The target is a MoaD/ThiS family protein from Candidatus Heimdallarchaeota.

Target sequence: MKIFVKVFATLRKKYPEVNDLNPLELDIDKDTTLAQLISKLGFEQEEVRIILVNGHKASLDDIIKEEMSIISLFPAVGGG

Starting nanobody, numbered sequentially: EVQLVESGGGLVQAGGSLRLSCAASGFTFRIYNMYWYRQAPGKEREWVAAILVGGETNYADSVKGRFTISRDNSKNTVYLQMNSLKPEDTAVYYCNVLVRLSVLRYREYWGQGTQVTVSS

All structures and binding changes described here are computational predictions, not experimental observations.

## Mutant 1: Y32N/N58H/V103L

In the starting binder, Y32 in CDR1 and N58 in CDR2 have no consistent target contact, while V103 in CDR3 rests against target E17. Predicted binding is essentially unchanged, so the start remains the working design.

L103 still meets E17, and H58 hydrogen-bonds to target E44. Other hydrogen bonds appear, but binder Y106 loses target L26 and binder E108 approaches the like-charged target D29, so gains and losses may cancel.

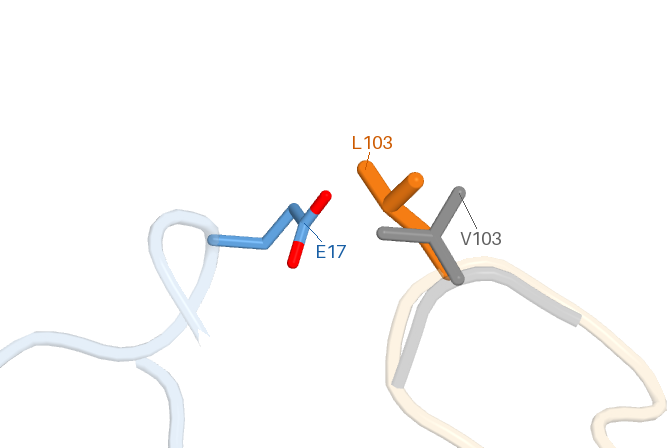
V103L beside target E17, with the old side chain gray, the new one orange and the target blue. Each close-up shows one of several predicted models, with close polar atoms joined by dashes; the discussion ignores those that don't recur across predictions.

## Mutant 2: Y32N/V103L

The same replacements at the uninvolved Y32 and at V103, next to target E17, now come without N58H. The modelled interaction again holds level, and neither is kept.

N32 finds no partner, L103 keeps the E17 contact, and binder Y35 gains a hydrogen bond to the backbone of target S39. A larger aliphatic group at 103 seems to add little.

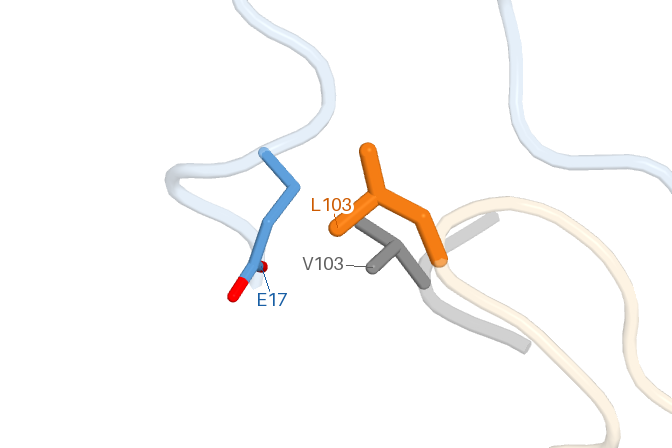
V103L next to target E17.

## Mutant 3: L98I/L104H

Both leucines belong to CDR3. L98 lies against target K40, while L104 contacts target E17, V18 and N22 and pairs its backbone with target E25. The mutant underperforms badly in silico and is dropped.

It has no reliable docked position, so new contacts cannot be read. Branching close to the backbone at 98 or a polar ring at 104 could each spoil the fit.

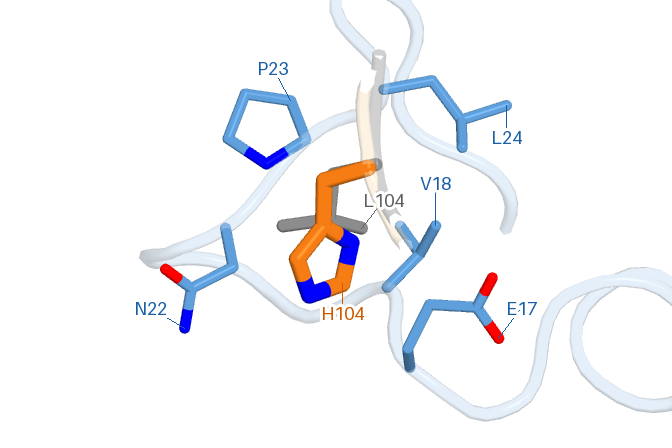
L104H overlaid on the working design's pose, with target E17, V18, N22, P23 and L24.

## Mutant 4: Y35H/N58Q

Y35 in CDR1 only grazes target S39 and K40, and binder N58 has no regular partner. Predicted binding is improved, and this becomes the working design.

H35 sits against S39 and hydrogen-bonds to its backbone, while Q58 bonds to S39 and the backbone of target F43. Binder L52 and L98 also pick up target G42 and L26, respectively. A smaller ring and a longer amide plausibly suit the polar groups exposed at the end of this target helix, though neither replacement can be credited alone.

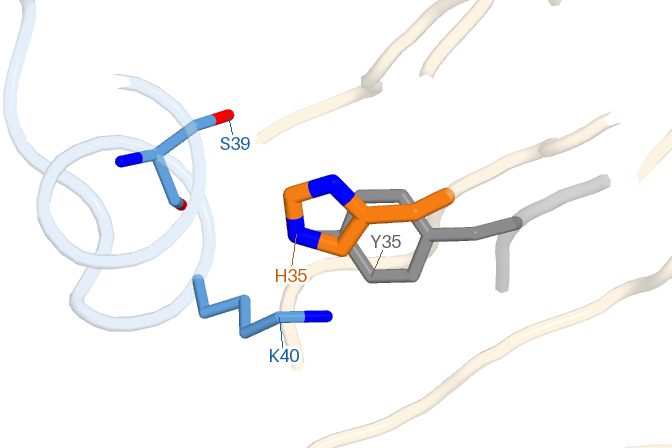
Y35H with target S39 and K40.

## Mutant 5: A50V/V103R/Y106W

A50 in CDR2 brushes target S39, and V103 touches target E17. Y106 in CDR3 nestles among target Y15, L24 and L26, with its backbone bonded to target E25 and D27. The modelled interaction gets weaker, and the set is discarded.

V50 makes no lasting contact, and R103 touches E17 without forming a salt bridge. W106 retains the backbone pairing but loses L24. The indole may fit less well than tyrosine, although the other replacements could contribute.

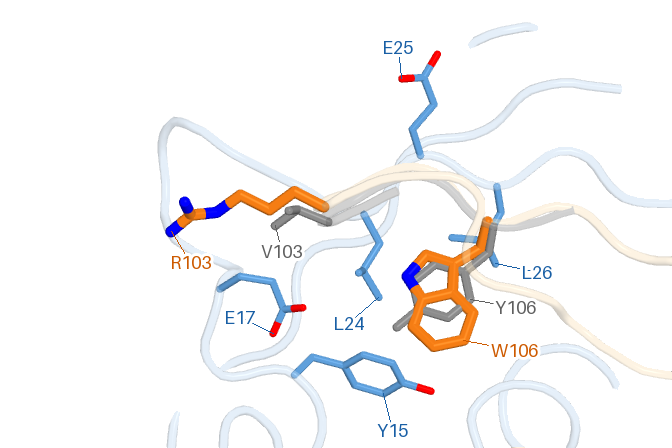
Y106W and V103R with target Y15, E17, L24, E25 and L26.

## Mutant 6: L104S/E108K

Binder L104 covers target E17, V18 and N22. Further along CDR3, E108 bonds to the backbone of target D27 and D29, touches target I28 and forms a salt bridge with target K40. The pair is computed to be strongly unfavorable and is not kept.

No trustworthy complex emerges. Serine removes most of leucine's packing surface, and lysine would put a positive charge beside K40, so either could be responsible.

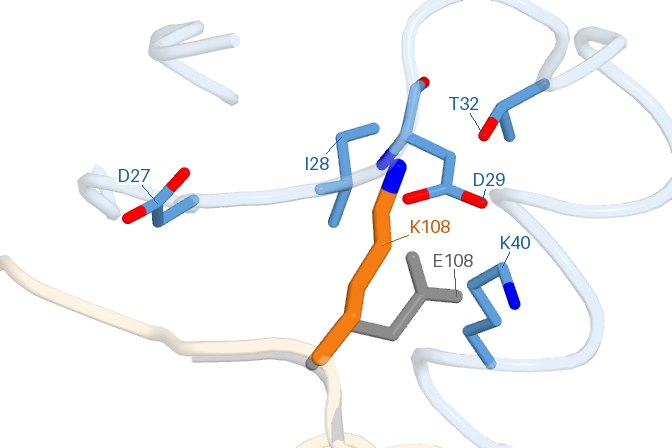
E108K overlaid on the working design's pose, with target D27, I28, D29, T32 and K40.

## Mutant 7: R107K

R107 in CDR3 lies along target D27 and forms a salt bridge with it. Lysine performs about equally in silico, and the working design keeps arginine.

K107 still touches D27, but the bridge is gone. That particular ion pair apparently contributes little, at least while a long, positive side chain remains.

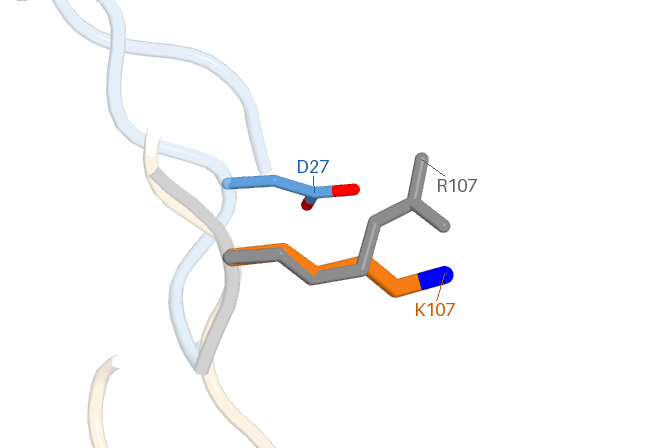
R107K beside target D27.

## Mutant 8: E56G

E56 in CDR2 rests against target E44, bringing negative charges together. With glycine, the modelled interaction gets stronger, and E56G is carried forward.

G56 hardly reaches E44, which now hydrogen-bonds to binder Q58, and binder Y37 gains a bond to target Q36. Relief of repulsion is a plausible reason in this background, though glycine's flexibility may also let the loop settle differently.

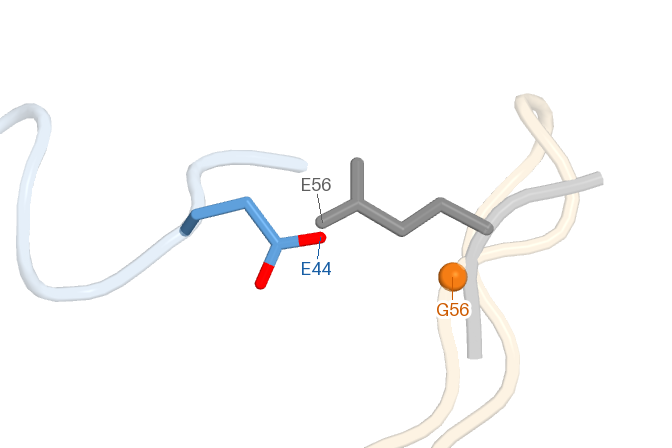
E56G beside target E44.

## Mutant 9: R107K

The same conservative replacement returns in the G56 background, where R107 still bridges to target D27. Predicted binding is effectively unchanged, so arginine stays.

Once more lysine preserves the contact without the salt bridge, supporting the idea that this bridge is dispensable.

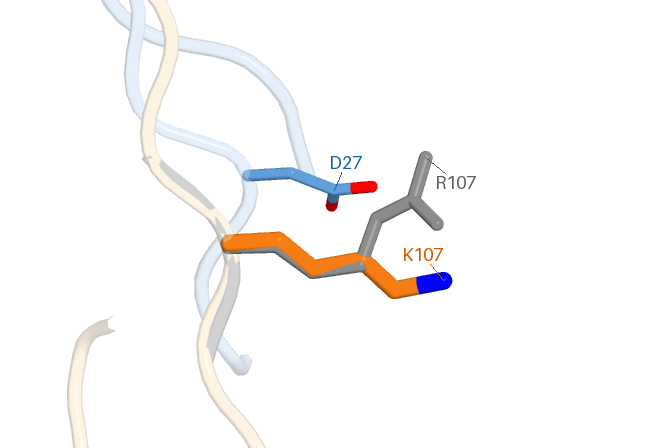
R107K with target D27.

## Mutant 10: R105Y/R107N/E108L

These CDR3 residues follow the target strand: R105 touches target E25, R107 bridges to target D27, and E108 bridges to target K40 while bonding to the target backbone. Predicted binding is sharply reduced, and the working design stands.

The binder cannot be placed with confidence. Removing these charges probably spoils its match to the acidic strand and to K40. Leucine at 108 is a suspect, but its effect is not isolated.

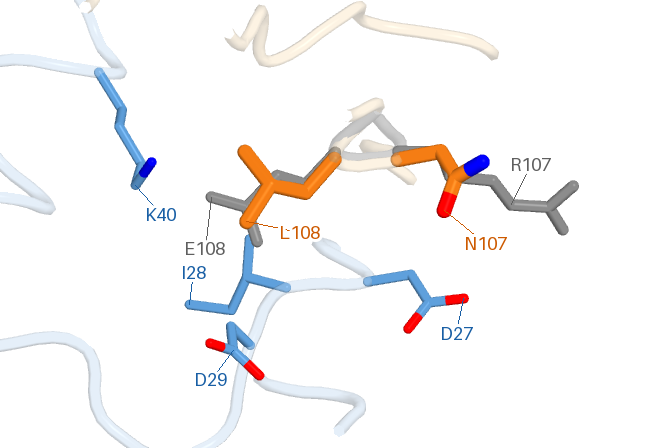
E108L and R107N overlaid on the working design's pose, with target D27, I28, D29 and K40.

## Mutant 11: N33D

In the working design, N33 in CDR1 hydrogen-bonds to the backbone of target K40. Aspartate is computed to be unfavorable and is not adopted.

D33 trades that bond for a salt bridge with target K14. Some contacts form elsewhere, but binder H35 no longer rests on target S39, and binder Y37 loses its bond to target Q36. Aspartate lacks the amide's hydrogen-bond donor, and the new ion pair seemingly fails to pay for the rearrangement along the helix.

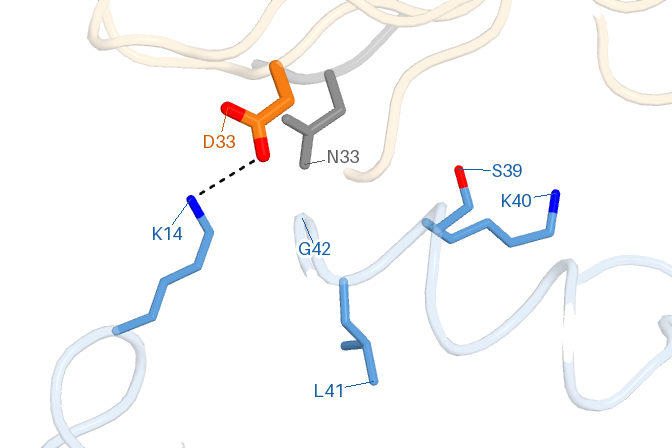
N33D with target K14, S39, K40, L41 and G42.

## Mutant 12: L98P/L104D

Binder L98 now contacts target L26 and K40, while L104 still lies over target E17, V18 and N22. The modelled interaction gets far weaker, and both leucines stay.

There is no dependable structure to interpret. Proline could distort the base of CDR3, and aspartate would replace a hydrophobic contact with a negative charge near the acidic target E17 and E25.

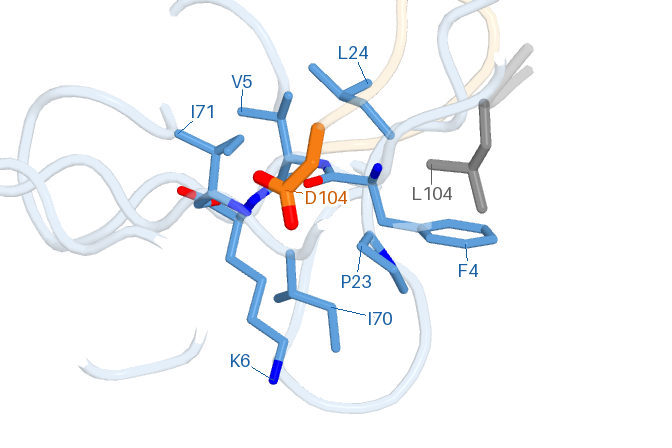
L104D overlaid on the working design's pose, with target residues including F4, V5, K6, P23 and L24.

## Mutant 13: Y32N/G56E/V99A

Neither Y32 in CDR1 nor V99 in CDR3 consistently touches the target, and G56, which here reverts to glutamate, only skims target E44. This mutant outperforms the working design in silico and takes its place.

N32 and A99 remain out of steady contact, and E56 is again close to the negative E44. Binder H35 takes over from N33 in bonding to the backbone of target K40, and binder W47 replaces H35 against target S39. Target Q36 exchanges its bond to binder Y37 for one to the backbone of binder R45.

These contacts do not clearly explain the gain. An indirect effect on loop shape is possible, and nothing shows that restoring E56 itself helps.

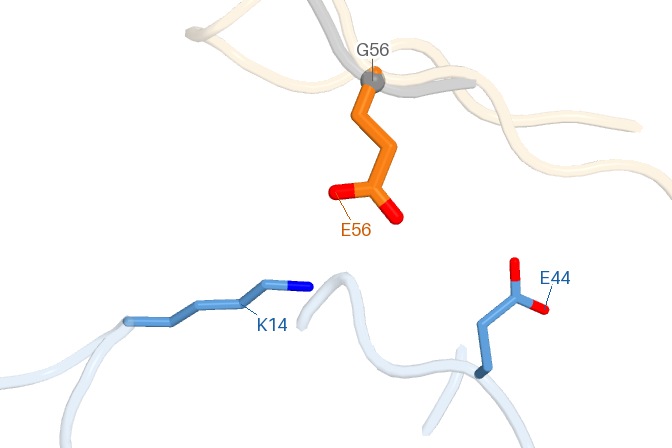
G56E with target K14 and E44, the previous binder overlaid on the new pose.

## Mutant 14: E108D

Binder E108 bridges to target K40, touches target I28 and bonds to the backbone of target D27 and D29. Shortening it by a methylene reduces predicted binding, so glutamate is retained.

D108 keeps the salt bridge and the D27 pairing but loses the bond to D29. Binder W110 also loses D29, and binder Y37 gives up its bond to K40, although binder N96 gains one. Reach appears to matter here even when charge is conserved.

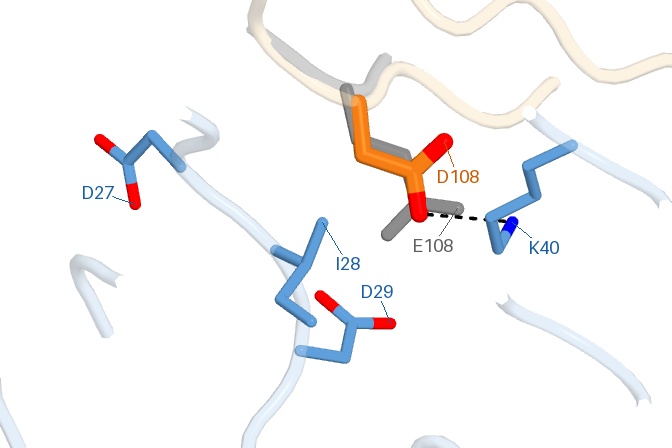
E108D with target D27, I28, D29 and K40.

## Mutant 15: L98R

Binder L98 sits against target L26 and K40, between strand and helix. Arginine is computed to be highly unfavorable and is rejected.

No well-defined binding mode is found, but here a single replacement is responsible. A long, positive side chain probably suits neither the hydrophobic L26 nor the like-charged K40. Position 98 may therefore also have contributed to the losses in mutants 3 and 12.

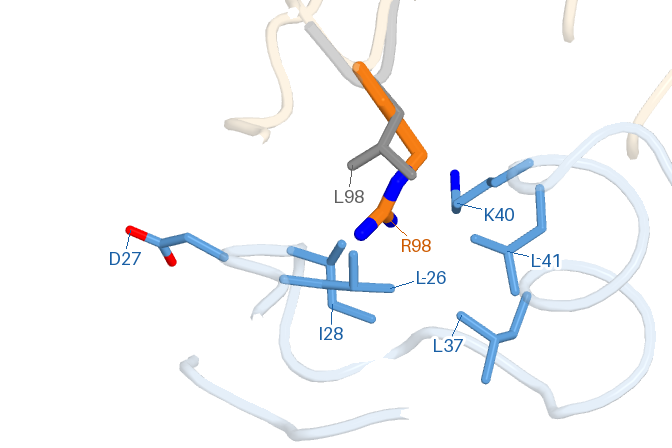
L98R overlaid on the working design's pose, with target L26, D27, I28, L37, K40 and L41.

## Mutant 16: H35D/V103K/L104N

Binder H35 touches target K40 and bonds to its backbone, V103 meets target E17, and L104 spans target E17, V18 and N22. The combination underperforms in silico and is set aside.

D35 merely brushes target S39, and K103 touches E17 without a salt bridge. N104 keeps the pairing with target E25 and bonds to the backbone of target P23, but loses leucine's packing. The lost contacts at 35 and 104 are the likeliest causes.

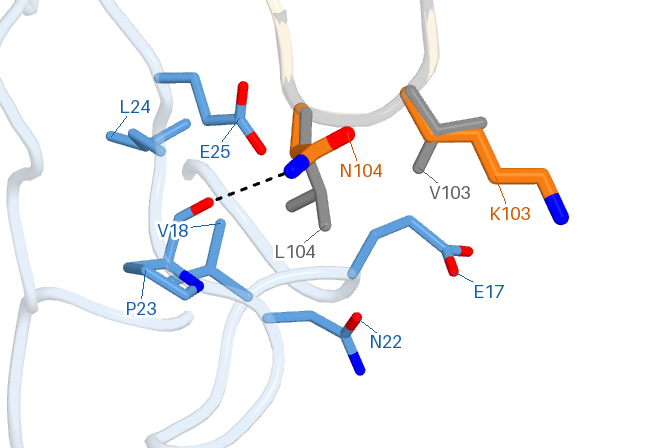
L104N and V103K with target E17, V18, N22, P23, L24 and E25.

## The final design

The best design is mutant 13, which differs from the start by Y32N/Y35H/N58Q/V99A. Its predicted binding is greatly improved over the start, and its interface is modelled with confidence.

Final sequence: EVQLVESGGGLVQAGGSLRLSCAASGFTFRINNMHWYRQAPGKEREWVAAILVGGETQYADSVKGRFTISRDNSKNTVYLQMNSLKPEDTAVYYCNVLARLSVLRYREYWGQGTQVTVSS

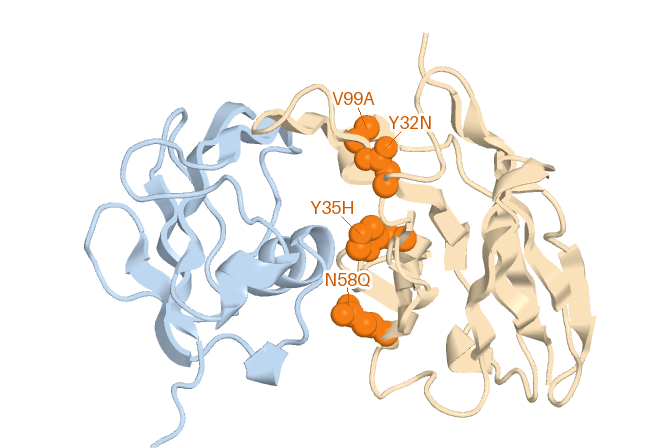
The final complex, with the target pale blue, the binder pale orange and side chains that differ from the start as orange spheres.

## What this target wants

The predictions favor a CDR3 whose backbone, at 104, 106 and 108, pairs with target E25 and D27. They favor leucine at 98 against target L26 and K40, and glutamate at 108, long enough to reach both K40 and the backbone of target D29. Leucine at 104 and tyrosine at 106 also appear preferred for packing, though that evidence comes from combined replacements. Position 103 tolerates valine or leucine, and 107 arginine or lysine.

Around target S39 to E44, the predictions favor hydrogen-bonding side chains, with H35 and Q58 supported as a pair. Glycine at 56 helps in one background, but the best design accommodates glutamate there.

They disfavor arginine at 98, aspartate at 33 or 108, and combinations that make 104 polar or remove the acid at 108. On this target, keeping the packing and the bonds to the backbone looks more valuable than adding a salt bridge.